# Side-chain preferences of a nanobody against a bacterial cupin

A loop glutamate, its carboxylate set beside a patch of valines, distinguished this site on a bacterial cupin domain-containing protein. All structures and outcomes described here were computational predictions, and none was tested experimentally.

Target sequence: MLERIDTPRTDKPWGYELLIAKTEVYVGKVLHVTAGQTLSLQYHERKDETIYLHHGEAVMVYHDDNGKPGECAMKPGDSFHIPPHSVHRLVAVGDCDFFEVSTPQLDDVVRLQDQYGRQGTVAP

Starting nanobody sequence: DVQLQASGGGSVQAGGSLRLSCVASQNLDDFVWVGWYRQVPGSQRERVALIVFSYKSYAGSVEGRFTISRDNAKNSIYLQMNNLKPEDSAVYYCRAQSNGSYWGQGTQVTVSS

Backbone model:
């Protein structure tokens, strides 16, 4: 049954996100991150996601399989698969629009570092 | 409490070079990123260059002419500016980002024709 839906917006310290899809099996979001902002260094216990950069310039900060920190530049068109327990952080160099697709665990986040005071919480 | 001290500005003829320096009060590895911005009167500050770990990014108007670098032993961030143009004239600010955004005092760069 075709249904028109709203796209709820959630304001974040770094910008906002739009929940563009949510079903029992998948979630889709747009994340708008303003230039210079950094998202939490975090991982997920069950959420399996892919982050795609649609507009802007960004850096993916991550921990490798040995726990060592690394970074990868992101240009429009780039994607990263982020399986559960993979430590990651997005840094917006310019104003960025990311698209996130994931499994449906919306509040599954463990913050290790957060420039907005949300460490160790699931707070939005 | 983070302090950033910028220096190295001055007057130079078009085609010339300057090197800006910025000394931080703490280790640069404590920041998520560091960079340089500039501002002309009546405009917002604009990004010139930044470093995230080893990744360097430049504004299109300065790419190929400016080089950002850092020296962790000296807690210092540099901007080497070559082939300067009159439109590069501005107040230049260093910036560091961590749990907050920290700015140095500006240093004036003036490029004459």
């Amino acid at each position: 049954m075709l249904e028109r839906i709203d796209t709820p917006r959630t304001d974040k310290p770094w910008g906002y996100e739009l929940l563009i899809a949510k079903t029992e099996v998948y979630v889709g979001k747009v994340l708008h991150v303003t230039a210079g902002q950094t998202l939490s260094l975090q991982y997920h216990e069950r959420k399996d996601e892919t982050i795609y950069l649609h507009h802007g310039e960004a850096v993916m900060v991550y921990h490798d399989d040995n726990g060592k920190p690394g970074e990868c530049a992101m240009k429009p068109g780039d994607s990263f698969h982020i399986p559960p327990h993979s430590v990651h952080r997005l840094v917006a160099v310019g104003d960025c629009d990311f698209f996130e697709v994931s499994t449906p665990q919306l509040d599954d986040v463990v913050r290790l570092q957060d420039q907005y005071g949300r460490q160790g919480t699931v707070a939005p | 409490d983070v302090q950033l001290q910028a220096s190295g500005g001055g007057s130079v003829q078009a085609g010339g070079s300057l090197r800006l320096s910025c000394v931080a009060s703490q280790n640069l590895d404590d920041f998520v990123w560091v960079g340089w911005y500039r501002q002309v009167p009546g405009s917002q500050r604009e990004r010139v260059a930044l470093i995230v770990f080893s990744y360097k990014s430049y504004a299109g108007s300065v790419e190929g002419r400016f080089t950002i670098s850092r020296d962790n032993a000296k807690n210092s961030i540099y901007l080497q500016m070559n082939n300067l143009k009159p439109e590069d004239s501005a107040v230049y600010y260093c910036r560091a980002q961590s749990n907050g955004s920290y700015w140095g005092q500006g240093t004036q760069v003036t490029v004459s024709s």

Residues were numbered sequentially along each chain, without an antibody scheme. In the starting model, the target's Glu57 formed hydrogen bonds with binder Tyr55 and Ser57 and a salt bridge with binder Arg47. The binder's Leu50, Val52 and Phe53 rested on target Val93, Val59 and Val61, respectively. CDR1 met the target's Gly36 and Thr38, and CDR3 reached its Gln115. Each trial was made on, and compared with, the current lead, the best design up to that point.

## CDR3 and the CDR2 contacts around target Glu71

Trial 1 changed glutamine 97 to lysine and serine 98 to glycine. Binder Gln97 had hydrogen-bonded to target Gln115, which Ser98 only grazed. The variant outperformed the start in silico and became the current lead. Lys97 lightly contacted target Gly36, Gln37, Thr38 and Gln115, while the Gly98 backbone hydrogen-bonded to Gln115. Glycine's flexibility may have helped, but neither substitution could be credited alone.

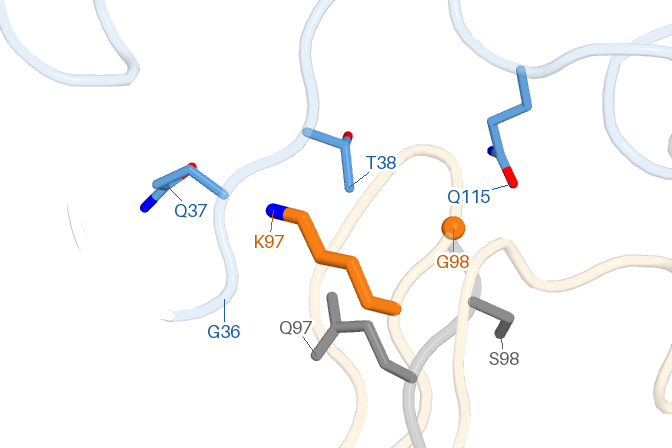
Glutamine 97 to lysine and serine 98 to glycine, with old side chains gray, new ones orange, and target Gly36, Gln37, Thr38 and Gln115 blue. The close-ups each come from a single predicted structure, whose polar contacts are dashed; only those that persist from model to model count as bonds in the text.

Trial 2 converted serine 54 to tyrosine, where both backbone and side chain had hydrogen-bonded to target Glu71. The substitution was predicted to be neutral and was not kept. Only the backbone bond remained, suggesting that the serine hydroxyl was dispensable in this setting.

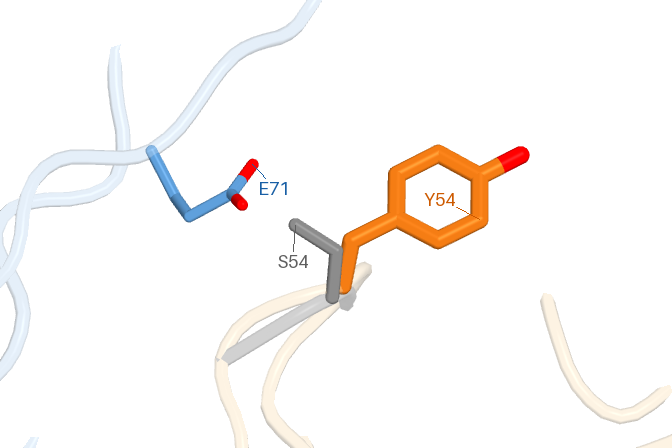
Serine 54 to tyrosine, beside target Glu71.

In trial 3, asparagine 99 to aspartate altered a residue that brushed target Asp114 and Gln115. The modelled interaction got stronger, and the substitution was carried forward. Asp99 merely grazed Gln115, and binder Ser54 lost its backbone bond to target Glu71, so the contacts did not explain the gain.

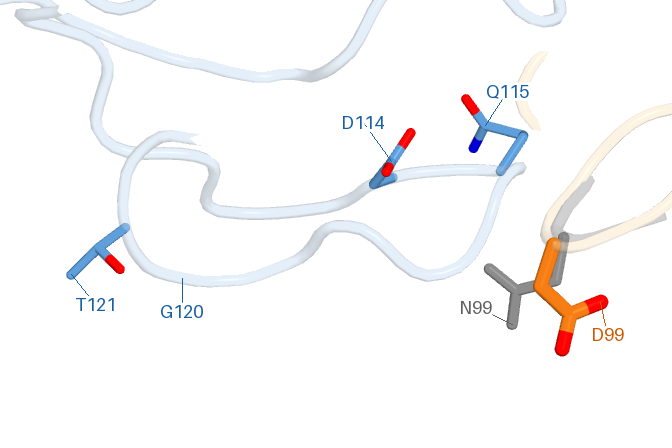
Asparagine 99 to aspartate, with target Asp114, Gln115, Gly120 and Thr121.

Trial 4 changed phenylalanine 53 to leucine, removing a ring that now lay against target Pro69 and Glu71. The variant greatly underperformed the current lead in silico. It could not be placed reliably on the target; perhaps the shorter, branched side chain failed to span this surface.

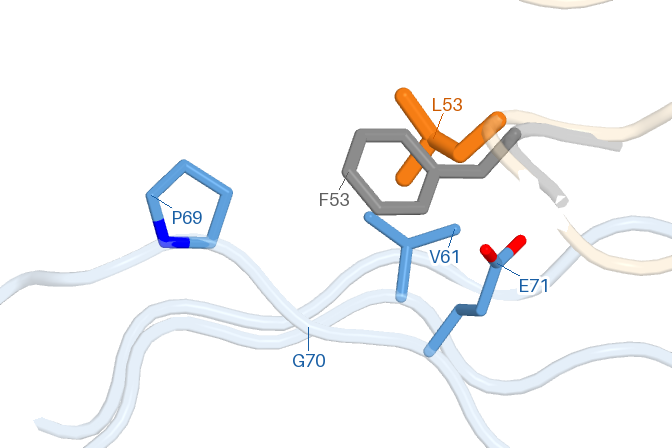
Phenylalanine 53 to leucine, with target Val61, Pro69, Gly70 and Glu71.

Trial 5, lysine 97 to glycine, removed a side chain that by then hydrogen-bonded to target Gln37. The modelled interaction got weaker. Gly97 made no persistent contact and the binder shifted, its Phe53 moving from target Pro69 to Val61 and its Ser54 regaining the backbone bond to Glu71. The lysine's reach probably helped anchor CDR3.

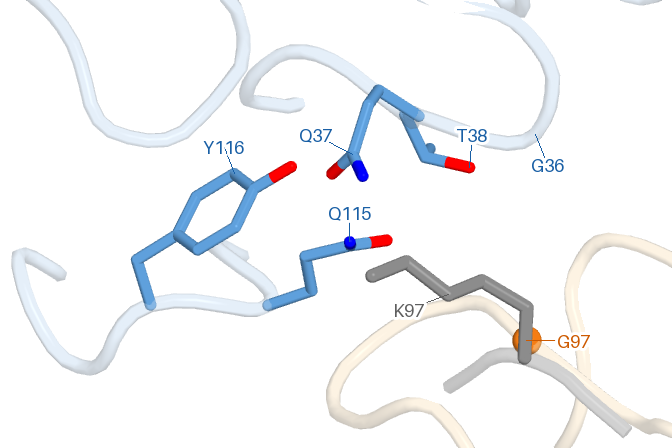
Lysine 97 to glycine, with target Gly36, Gln37, Thr38, Gln115 and Tyr116.

Trial 6 combined serine 54 to histidine with tyrosine 55 to asparagine. Ser54 had hydrogen-bonded to target Glu71, while Tyr55 had bonded to target Glu57 and covered Val59 and Ala73. The pair was predicted to be strongly deleterious, and no dependable binding mode emerged. Loss of the aromatic ring was a plausible cause, though the substitutions were not separated.

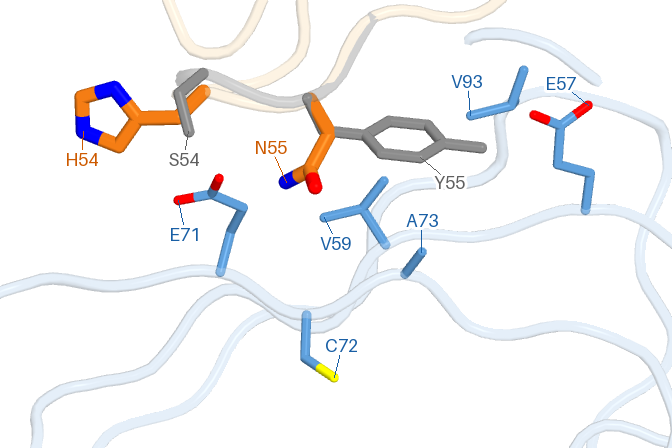
Serine 54 to histidine and tyrosine 55 to asparagine, overlaid on the earlier pose near target Glu57, Val59, Glu71 and Ala73.

Trial 7 took glycine 98 to tyrosine at a position in faint contact with target Gln115. The modelled interaction became much weaker. Tyr98 found no stable partner, and the binder moved: its Val32 left target Thr38 and Arg89, and its Trp33 traded a hydrogen bond to target Gly36 for packing against Ala92 and Val93. The original arrangement may have needed a small or flexible residue here.

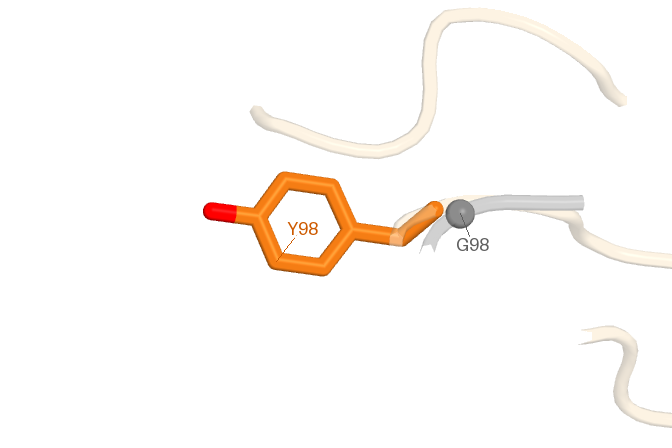
Glycine 98 to tyrosine, with the previous binder superposed on the new pose.

## The CDR1 tryptophan and the CDR2 face

Trial 8 changed tryptophan 33 to leucine. The indole had lain against target Gly36 and hydrogen-bonded to its backbone. This variant underperformed by a wide margin in silico. Leu33 only skimmed Gly36, and binder Leu50 lost contact with target Val93. Glycine leaves the backbone accessible, which probably suited a flat ring bearing a hydrogen-bond donor, features that leucine lacks.

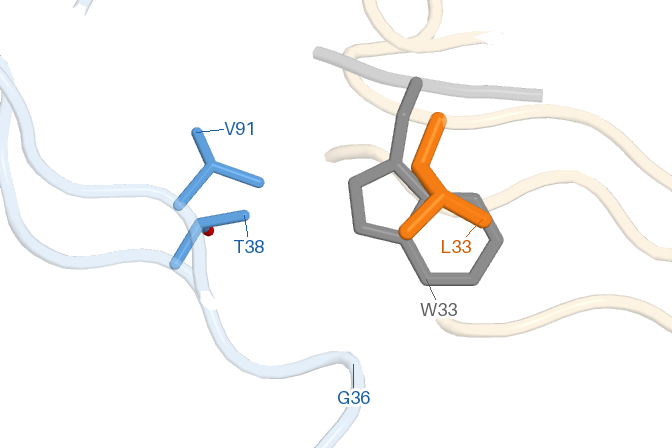
Tryptophan 33 to leucine, with target Gly36, Thr38 and Val91.

In trial 9, serine 57 to methionine replaced a hydroxyl bonded to target Glu57. It was predicted to be highly deleterious. Met57 touched the glutamate without a hydrogen bond, and the binder shifted, pulling its Trp33 off target Gly36. A long nonpolar side chain was likely a poor partner for the carboxylate.

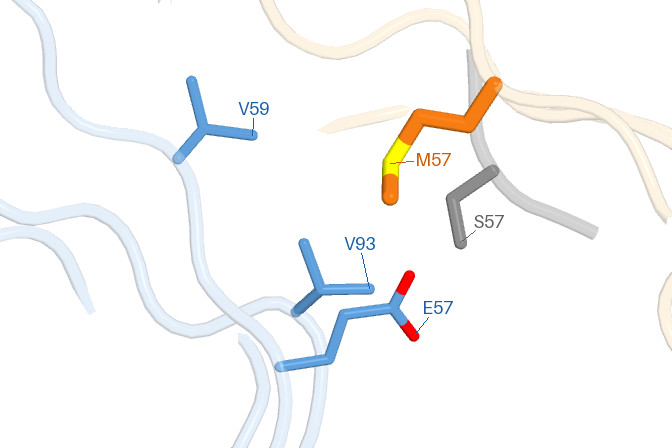
Serine 57 to methionine, with target Glu57, Val59 and Val93.

Trial 10 changed serine 54 to arginine, replacing the side chain bonded to target Glu71. The modelled interaction weakened sharply, with no well-defined complex. An opposite charge thus did not guarantee a salt bridge, and bulk alone seemed an incomplete explanation, since tyrosine had been tolerated earlier.

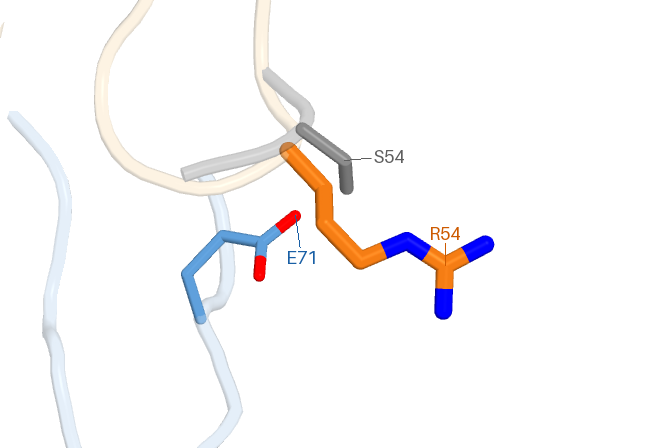
Serine 54 to arginine, overlaid on the earlier pose beside target Glu71.

Trial 11 converted phenylalanine 53 to methionine, at the contact with target Pro69 and Glu71. The substitution was predicted to be beneficial and joined the current lead. Met53 kept those partners and added target Val61 and Gly70. Its flexible, unbranched chain may have followed this strand surface better than either a rigid ring or branched leucine.

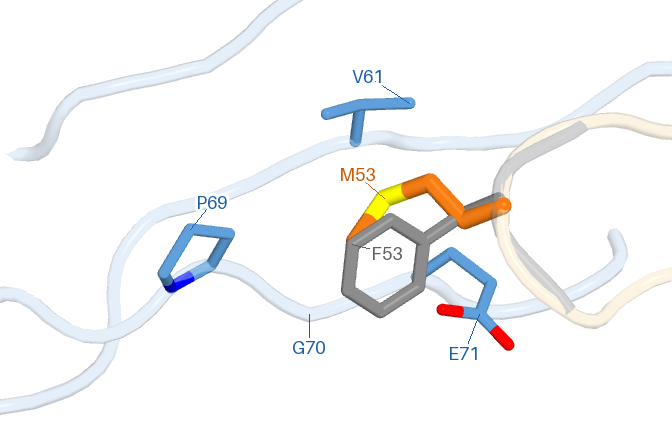
Phenylalanine 53 to methionine, with target Val61, Pro69, Gly70 and Glu71.

Trial 12, serine 57 to histidine, exchanged the hydroxyl bonded to target Glu57 for an imidazole. The variant markedly underperformed the current lead in silico. His57 still hydrogen-bonded to Glu57 and also pressed on target Val93, which binder Leu50 no longer contacted. Keeping the bond was apparently insufficient when a larger side chain disturbed neighbouring packing.

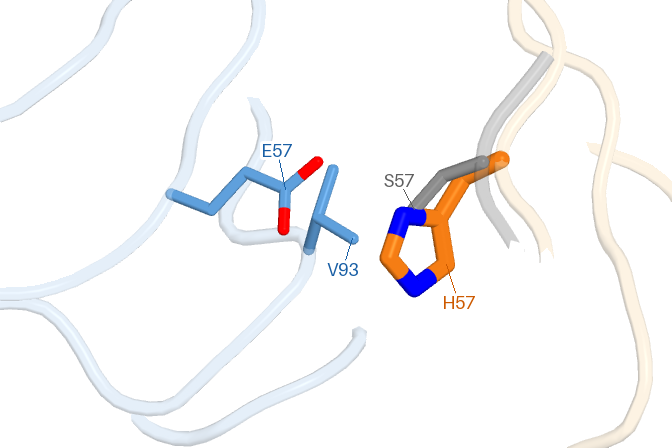
Serine 57 to histidine, with target Glu57 and Val93.

Trial 13 changed serine 57 to arginine, again at the hydrogen bond to target Glu57. The modelled interaction got far weaker. No trustworthy placement was obtained; arginine was probably too long for the space, despite its complementary charge.

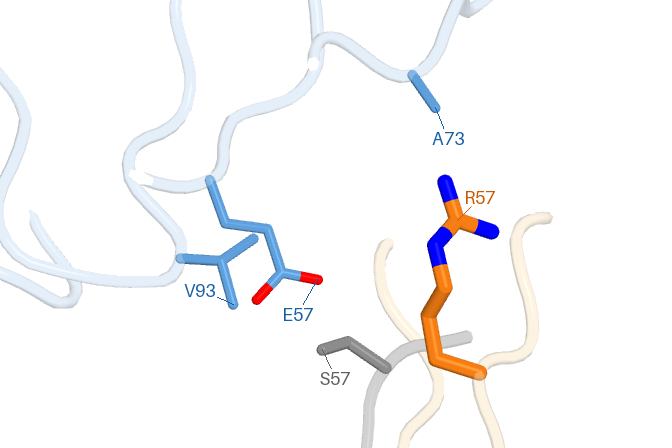
Serine 57 to arginine, with target Glu57, Ala73 and Val93.

## The CDR1 periphery and the polar contacts of CDR2 and CDR3

Trial 14 paired aspartate 29 to serine with serine 54 to lysine. Asp29 had no consistent target contact, whereas Ser54 bonded to target Glu71. Together they were predicted to be severely deleterious, leaving the binder's position uncertain. The arginine result cast suspicion on the lysine, but its effect was not isolated.

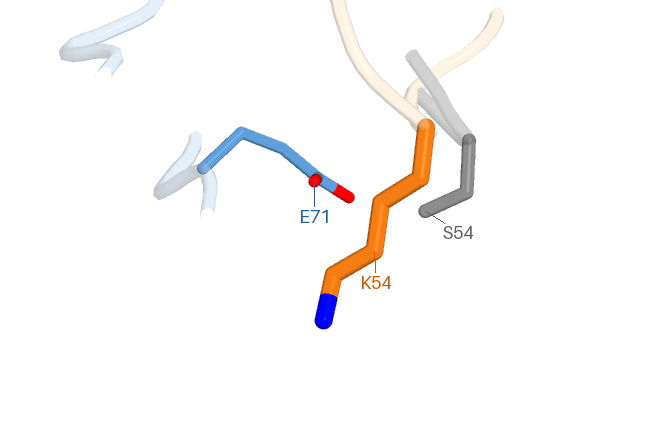
Serine 54 to lysine, overlaid on the earlier pose beside target Glu71.

Trial 15 changed phenylalanine 31 to leucine at a position without sustained target contact. The variant underperformed heavily in silico. Leu31 was equally disengaged, so contacts offered no explanation; the ring may have supported the shape of CDR1.

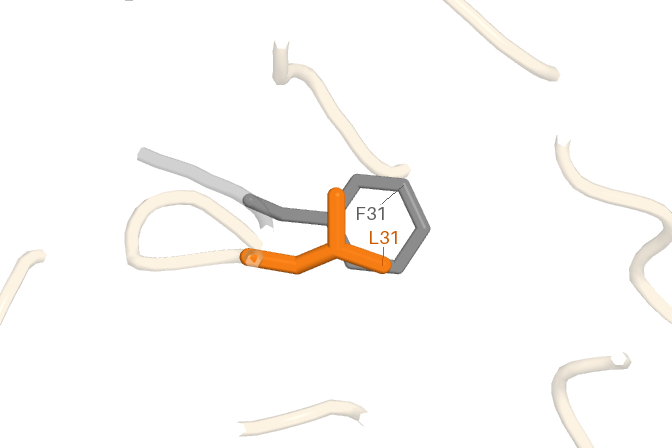
Phenylalanine 31 to leucine, with the previous binder superposed on the new pose.

In trial 16, aspartate 29 to asparagine removed a charge that had no regular partner on the target. The modelled interaction was essentially unchanged, and the current lead was retained. Asn29 also made no lasting contact, suggesting that this charge mattered little.

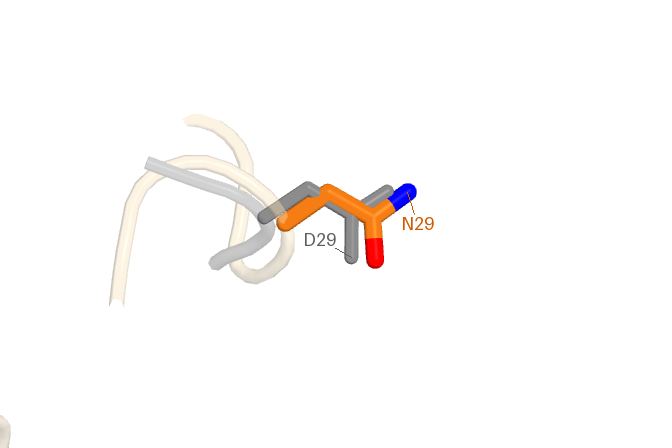
Aspartate 29 to asparagine in the binder.

Trial 17 took aspartate 99 to isoleucine, where the aspartate had lightly touched target Gln115 and Tyr116. The substitution was predicted to be deleterious, even though the Ile99 backbone hydrogen-bonded to Gln115. Taken with trial 3, this suggested a preference for negative charge that direct contacts did not account for.

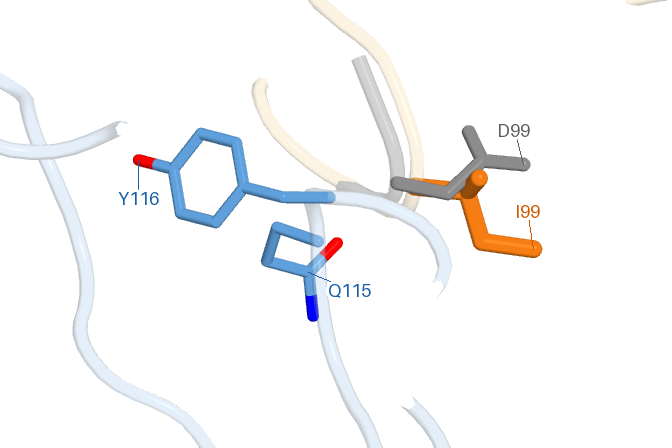
Aspartate 99 to isoleucine, with target Gln115 and Tyr116.

Trial 18, serine 57 to glycine, deleted the side chain bonded to target Glu57. The modelled interaction grew much weaker. Gly57 scarcely reached the glutamate, implying that this position needed a hydrogen-bond donor as well as small size.

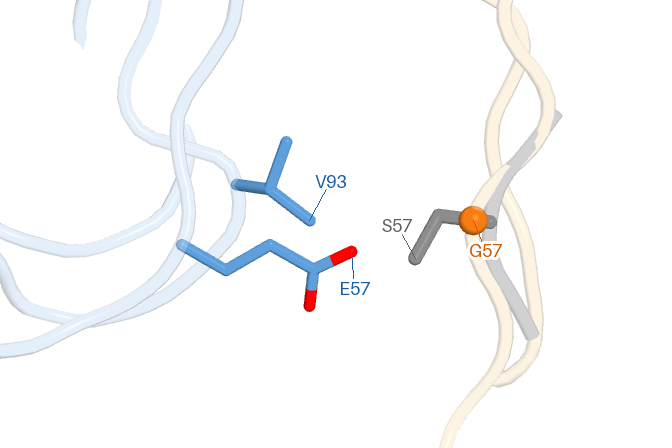
Serine 57 to glycine, with target Glu57 and Val93.

Trial 19 repeated lysine 97 to glycine, now with the lysine bonded to target Gln37 and lying along Thr38. The variant underperformed in silico. Gly97 held no stable contact, and binder Val32 lost target Arg89. A restored salt bridge between binder Arg47 and target Glu57 apparently could not compensate.

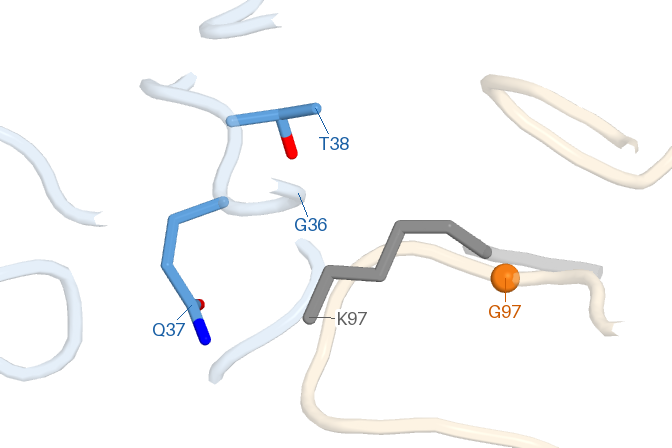
Lysine 97 to glycine, with target Gly36, Gln37 and Thr38.

## The whole interface

The best design, from trial 11, carried glutamine 97 to lysine, serine 98 to glycine, asparagine 99 to aspartate and phenylalanine 53 to methionine. It far outperformed the start in silico, and its interface was predicted with confidence.

Final nanobody sequence: DVQLQASGGGSVQAGGSLRLSCVASQNLDDFVWVGWYRQVPGSQRERVALIVMSYKSYAGSVEGRFTISRDNAKNSIYLQMNNLKPEDSAVYYCRAKGDGSYWGQGTQVTVSS

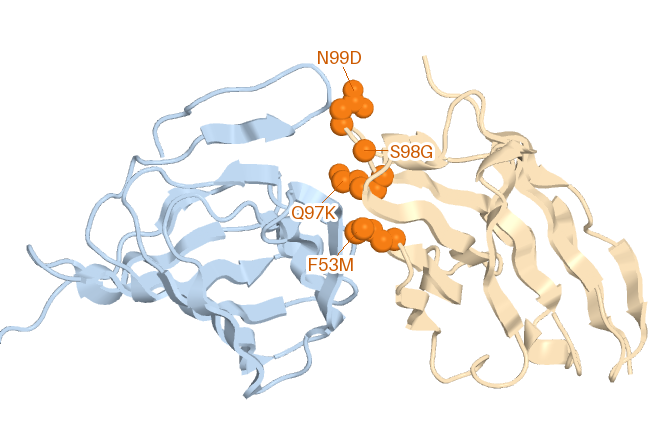
The final complex, with the target pale blue, the binder pale orange, and side chains that differ from the start as orange spheres.

The predictions favored hydrophobic cover for the target's valines, bordered by closely fitted hydrogen bonds. Binder Val32, Arg47, Leu50 and Val52 supplied much of that cover, although none was varied. The preferred binder side chains were flexible methionine at 53 against target Val61 and Pro69 to Glu71, tryptophan at 33 against target Gly36, and lysine at 97 reaching target Gln37 and Thr38. The target's glutamates were best served by neutral hydroxyls: Glu57 by binder Tyr55 and especially the small Ser57, and Glu71 by binder Ser54, where tyrosine was also tolerated. The binder's Phe31, Gly98 and Asp99 were favored despite little or no direct contact.

The predictions disfavored long basic residues at binder position 54, every tested replacement of its Ser57, leucine at 31, 33 or 53, glycine at 97, a bulky ring at 98 and hydrophobic isoleucine at 99.